Designing a minibinder against a UspA domain protein

An exposed strand edge beside a helix poses a double chemical problem. Backbone groups need hydrogen-bond partners to replace the water they lose, while the surrounding mix of nonpolar and polar side chains needs a surface of matching shape. A UspA domain protein from Actinomycetes presents such a site to a 68-residue minibinder. All structures here are models, and the effects on binding are estimates that no experiment has tested.

Target sequence: MAAKRIVVGVDGSEESKRALRWAARQAQLVGAELELITAWDIPVTFGVPVYADDVDLADAARQVLQETVAEVLGERPAVPVRPTVVQGQPARALVEASKDAELLVVGSRGRGGIVGALLGSTSDYCIRHAKCPIVVLHGDRDA

Starting binder: SAEEFLRFFLRQLSEEELEELEEQAKREEEAGNEPIELELEDLVYVQNVEKMSAEEFVKIIREVRRER

Here is the predicted structure of the unmutated complex.
Amino acid sequence: MAAKRIVVGVDGSEESKRALRWAARQAQLVGAELELITAWDIPVTFGVPVYADDVDLADAARQVLQETVAEVLGERPAVPVRPTVVQGQPARALVEASKDAELLVVGSRGRGGIVGALLGSTSDYCIRHAKCPIVVLHGDRDA
Amino acid sequence: SAEEFLRFFLRQLSEEELEELEEQAKREEEAGNEPIELELEDLVYVQNVEKMSAEEFVKIIREVRRER
């Protein structure tokens, strides 16, 4: 039997940090490893990049993920952590990963959440399509 | 399995939270709804795989409450 795996969507938002903190606690309690998924894609604006510089978008996403892990879990997390950076839509990447996971954890809204919005597009898609149970964490300030 | 994680999740909840979820599940059972979402003030649990009836959710929640 493969090791238990909990998948968490991470985008640097406060809600994703709450989701990560909660998921890490669950992983510790059940002896699972934690897979963190951060997605990036090329912004589509007439082929013009959003950034002014030559920025490696994948590296920027990896940096956000590394910073989030350090902030939330510290330098020595209590559980094995597998960071995964993918290109594409975050929701689709999360659903794909859920096929091999025991649990998927996401925040209710992601980066750039709009005040008053109930669910972000990522969490809504995951709720509809996840291939394992899913937990959606609400932000205290945003609830 | 999905049931094993459901039980694990439920065991972390307070008695008040378990009572709330049991009431939610009973309402869904009476309405004949499947699948079921379990809502708490700060999270939502959703199971779209290995579907369980609302009756099974009620049964499992009651079992966890009895363990206390």

The binder lays its second strand along target I134 to H138, and its first helix against the target helix spanning W22 to V30. Each candidate modifies the parent, the best design so far. Replacements are always in the binder, and target residues are identified as such.

The first candidate is F5->Q + D42->H + V44->T + F57->V. F5 grazes target L103, D42 and V44 pair with the backbone of target H138 and V136, and F57 has no steady contact. Predicted affinity rises, making this the parent. T44 keeps the pairing and adds a hydrogen bond to target H138, plausibly through its hydroxyl. Q5 meets target P133, and a shift in pose brings F8 against target K4, I6 and E102, so credit cannot be assigned singly.

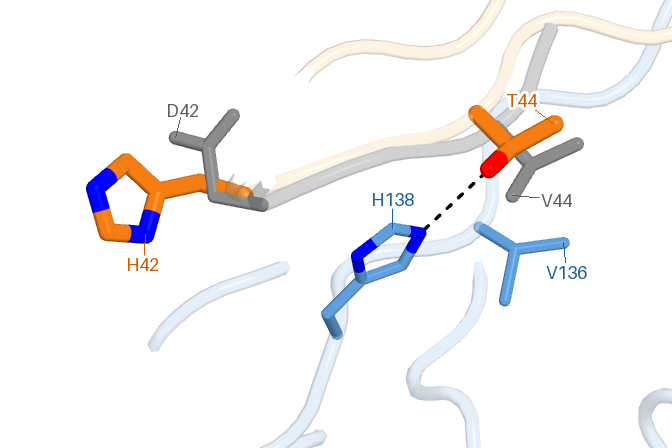
D42->H and V44->T near target V136 and H138, with old side chains gray, new ones orange and target residues blue. Here and below, any dashes link polar atoms that lie close in one sampled model; the discussion ignores those that don't recur across predictions.

Next comes F9->Q + L43->I + Y45->D + V46->I. F9 and L43 pack on target W22 and V135, Y45 on target L103 and P133, and V46 on target I134. The candidate is far inferior by the score, and no reliable binding arrangement emerges. Putting polar groups in place of two rings probably undermines the nonpolar contact.

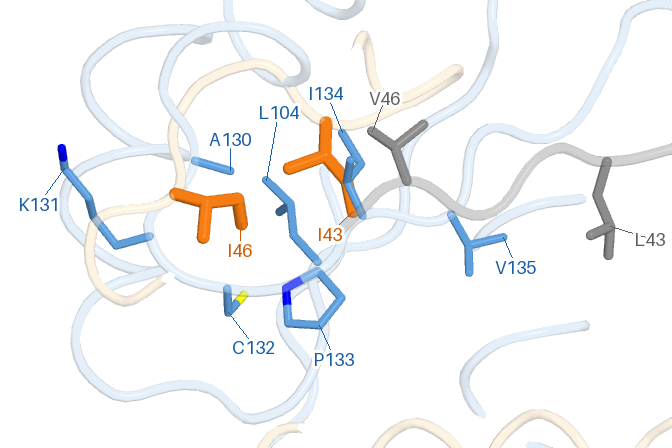
L43->I and V46->I overlaid on the parent's pose, near target P133, I134 and V135.

In F8->Y + L40->K, F8 rests among target K4, I6, V30, E102 and L103, while L40 brushes target H138. Predicted affinity falls sharply, and the binder's placement becomes uncertain. Either a crowded hydroxyl or the new charge could be responsible.

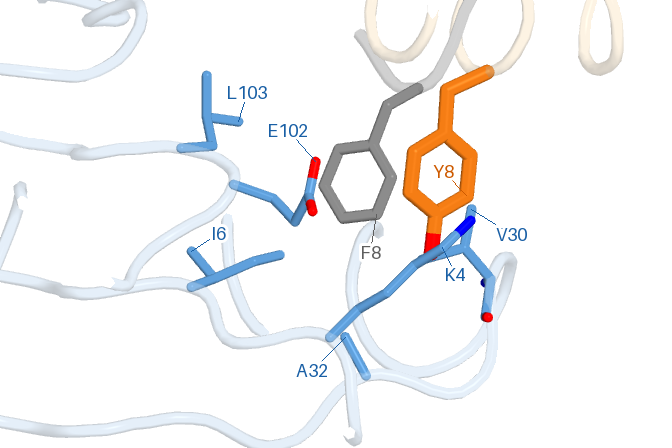
F8->Y overlaid on the parent's pose, near target K4, I6, V30 and L103.

F8->M + Q12->L + E41->T + L43->F alters the same ring, along with Q12, which hydrogen-bonds to target W22 and Q26. E41 bonds through backbone to target H138, and L43 packs on target W22, V135 and L137. This set is expected to reduce affinity greatly. M8 keeps only target V30 and E102, F43 loses target W22, and L12 packs without hydrogen bonding. The lost polar bonds are one likely cost.

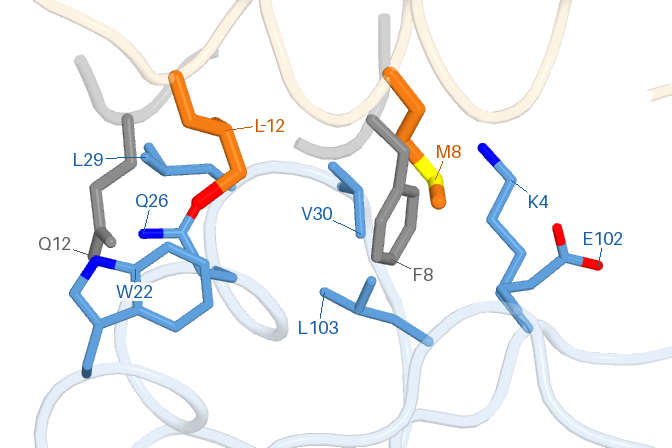
F8->M and Q12->L near target W22, Q26, L29 and V30.

F8->I + Q12->W + H42->Y + Q47->Y revisits both helix positions, plus H42, paired with target H138, and Q47, which skims target P133. The result is inferior by the score. Y42 reaches target G139 to R141 and W12 packs broadly, but I8 retains only target V30, and the bonds from position 12 to target W22 and Q26 disappear. Extra packing apparently fails to compensate.

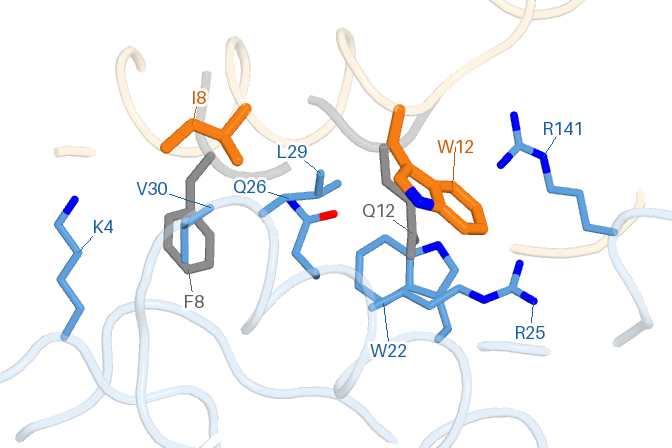
Q12->W and F8->I near target W22, R25, Q26 and V30.

H42->Y + L43->V + Y45->M acts where H42 pairs with target H138, L43 covers target W22, V135 and L137, and Y45 touches target L103 and P133. Predicted affinity rises, and all three are kept. Y42 extends the pairing to target G139, V43 packs on target L137, and M45 on target V135. Binder S1 bonds to target E102 and binder E4 forms a salt bridge with target K4, although it also nears the like charge of target E102. Slimmer strand side chains may let the helix settle differently.

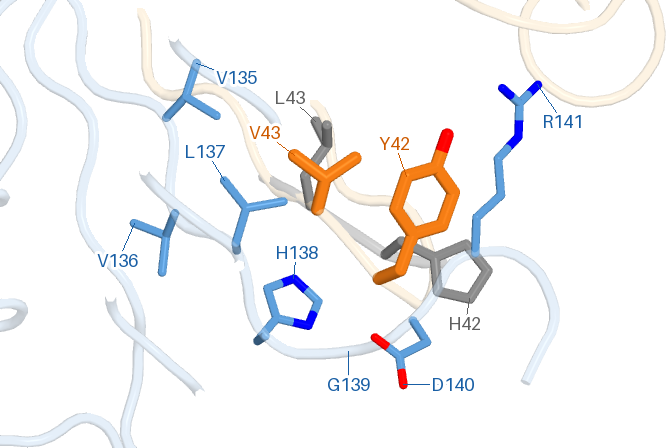
H42->Y and L43->V beside target V135 to R141.

With A2->L + F9->S + E17->D + Y42->E, the original residues respectively graze target P133, pack on target W22, form a salt bridge with target R141 and cover target G139 to R141. The candidate is far inferior by the score, with no dependable model of the complex. Loss of the F9 ring is one suspect among several.

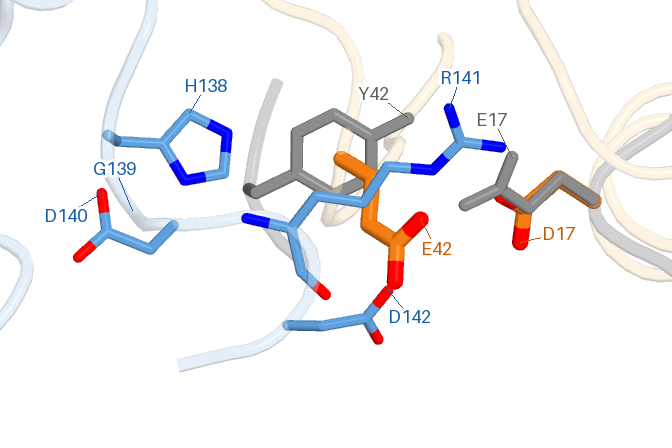
Y42->E and E17->D overlaid on the parent's pose, near target H138 to D142.

Consider T44->F + M45->L, where T44 bonds to target V136 and H138, and M45 lies on target V135. Predicted affinity falls steeply, and the binding mode is unresolved. Phenylalanine removes a hydroxyl and adds bulk, while leucine is less adaptable than methionine; either could disturb the pairing.

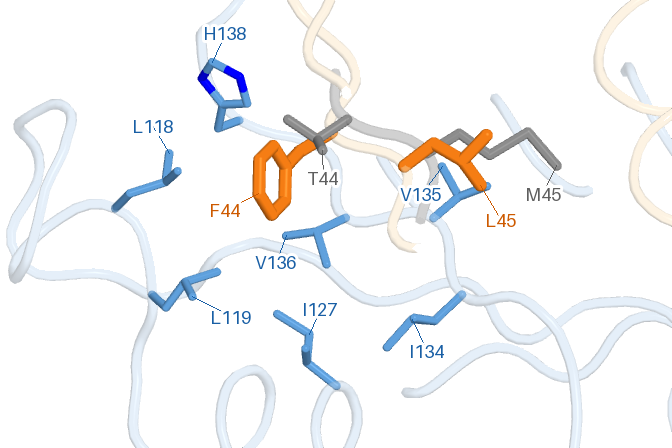
T44->F and M45->L near target I134, V135, V136 and H138.

F8->G + E15->S replaces a ring now packed on target L29 and V30, and a glutamate with no lasting contact. The pair is expected to enhance affinity and is carried forward. G8 hardly touches the target, but Q12 regains a hydrogen bond to target W22. Glycine usually destabilizes helices, yet here the vacated space may allow a closer fit.

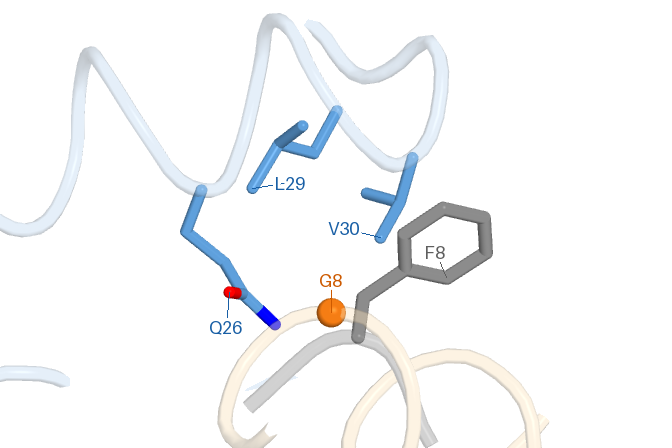
F8->G near target Q26, L29 and V30.

In A2->L + Q5->S + Q12->F + E41->H, A2 grazes target P133 and E41 bonds through backbone to target H138. Both glutamines hydrogen-bond to target Q26, and Q12 also to target W22 and R25. Predicted affinity falls a long way, with no trustworthy placement. Phenylalanine cannot supply those side-chain bonds, and serine is probably too short.

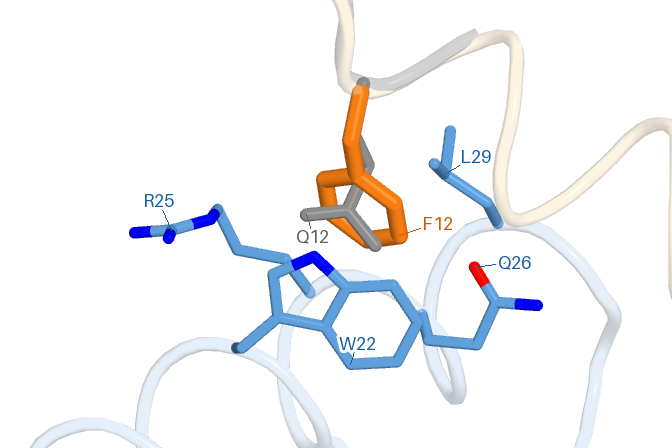
Q12->F overlaid on the parent's pose, near target W22, R25, Q26 and L29.

E28->A + Y42->H changes a residue without steady contact and the tyrosine covering target G139 to R141. The candidate is about level by the score, so the parent stands. H42 keeps only the pairing with target H138, suggesting that the tyrosine's additional contacts contribute little.

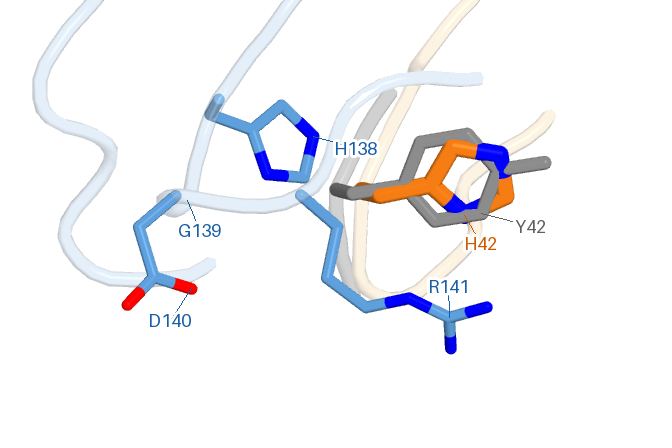
Y42->H beside target H138 to R141.

G8->N + E17->D + Y42->D + Q47->E involves that tyrosine again, the barely engaged G8, the E17 salt bridge to target R141, and Q47 on target P133. These replacements are expected to reduce affinity markedly. The salt bridge vanishes, E47 scarcely meets the proline, and N8 packs on target V30 while Q5 and F9 lose their bonds to target Q26. Refilling position 8 may push the helix away.

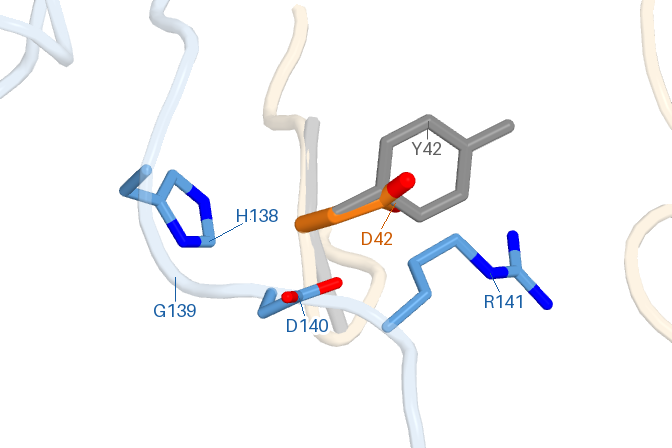
Y42->D beside target H138 to R141.

In E37->R + Y42->H + Q47->I + N48->R, E37 has no steady contact, Y42 covers target G139 to R141, Q47 packs on target P133, and N48 bonds to the backbone of target I127. This candidate is superior by the score and becomes the parent, despite losing contacts with target R141. R48 bonds to the backbone of target I127 and R128, I47 offers the proline a nonpolar partner, and R37 brushes target I127. Since Y42->H earlier appeared neutral, the gain probably comes from the others.

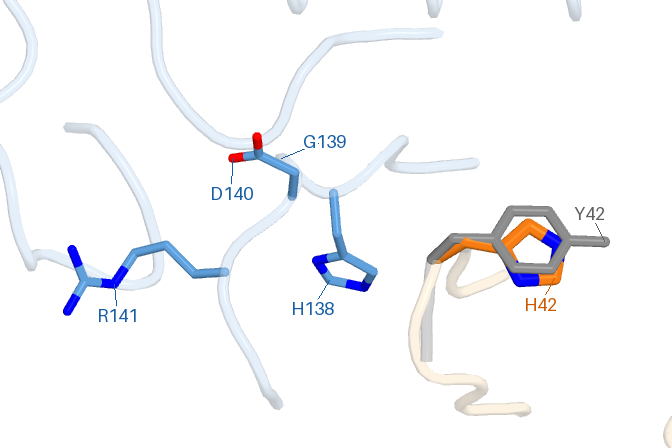
Y42->H near target H138, G139, D140 and R141.

F9->S + R37->L exchanges the ring on target W22 and the arginine brushing target I127. Predicted affinity falls substantially. S9 still touches the tryptophan and adds a hydrogen bond to target Q26, while L37 makes no steady contact. Serine likely buries too little surface to substitute for a ring, though position 37 may contribute.

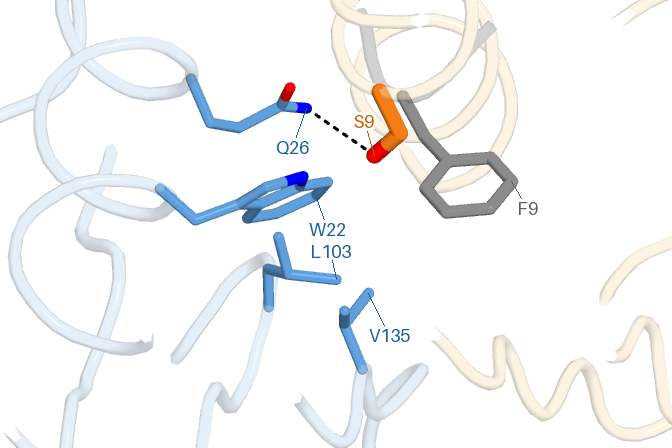
F9->S near target W22, Q26, L103 and V135.

R11->Y + E41->D + H42->F + K51->Y starts from peripheral side chains: R11 has no steady contact, E41 and K51 graze target H138 and K131 respectively, and H42 pairs with target H138. Predicted affinity is essentially unchanged, and the parent remains. F42 packs on target G139 and R141, and Y51 on target K131 to P133. The contacts do not explain the lack of gain.

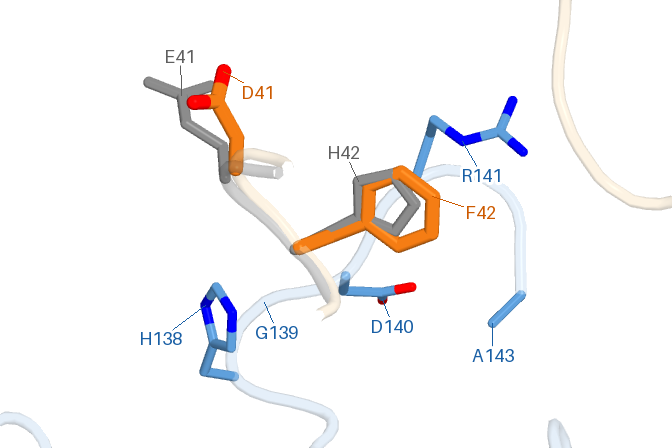
H42->F and E41->D near target H138, G139 and R141.

Q5->P + E41->P + H42->D + M45->Y changes the glutamine bonded to target Q26, both residues beside target H138, and the methionine on target V135. The candidate is inferior by the score. D42 gains a salt bridge with target R141 and Y45 reaches target L103, but P5 lacks the side-chain bond to target Q26, and Q12 loses packing on target W22 and its bond to target R25. Proline may distort the helix.

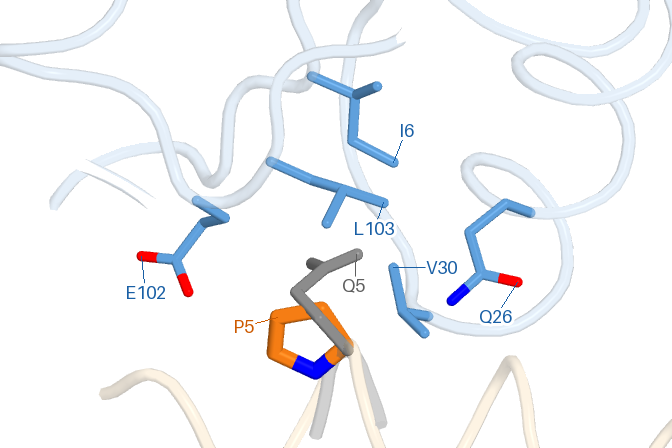
Q5->P near target Q26, E102 and L103.

Q5->R + G8->H + T44->I concerns Q5 on target Q26, E102 and L103, G8 close to target V30, and T44 bonded to target V136 and H138. Predicted affinity falls heavily, and the complex cannot be modeled with confidence. Added bulk between the helices and the missing hydroxyl are both plausible causes.

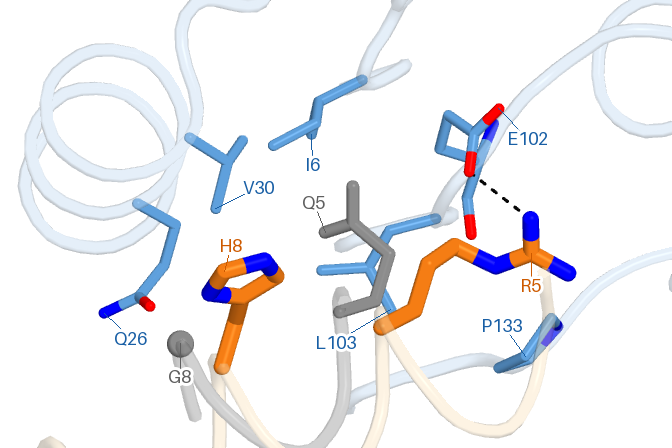
Q5->R and G8->H near target Q26, V30, E102 and L103.

The best design overall is the parent formed by E37->R + Y42->H + Q47->I + N48->R. It is far superior to the start by the score, with a confidently predicted interface.

Final binder: SAEEQLRGFLRQLSSEELEELEEQAKREEEAGNEPIRLELEHVTMVIRVEKMSAEEVVKIIREVRRER

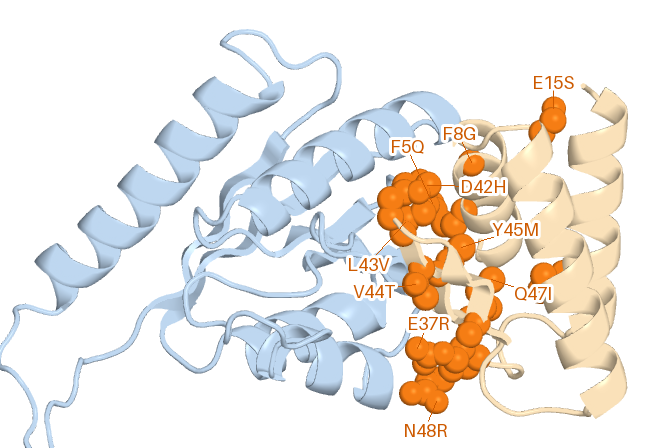
The final complex, with target pale blue, binder pale orange and side chains that differ from the start as orange spheres.

For this target, the predictions favor backbone pairing from binder positions 42, 44 and 46 to target H138, V136 and I134. They favor a small hydroxyl side chain at 44, modest nonpolar ones at 43, 45, 46 and 47, and arginine at 48 reaching the backbone of target I127 and R128. Position 42 accepts histidine, tyrosine or phenylalanine. On the helix, they favor phenylalanine at 9 against target W22, glutamines at 5 and 12 bonded to target Q26, and glycine at 8.

They disfavor a polar residue at 9, a hydrophobic one at 12, added bulk at 44 and refilling position 8, while extra contact with target R141 brings no consistent benefit. Because replacements come in groups, each preference remains an inference.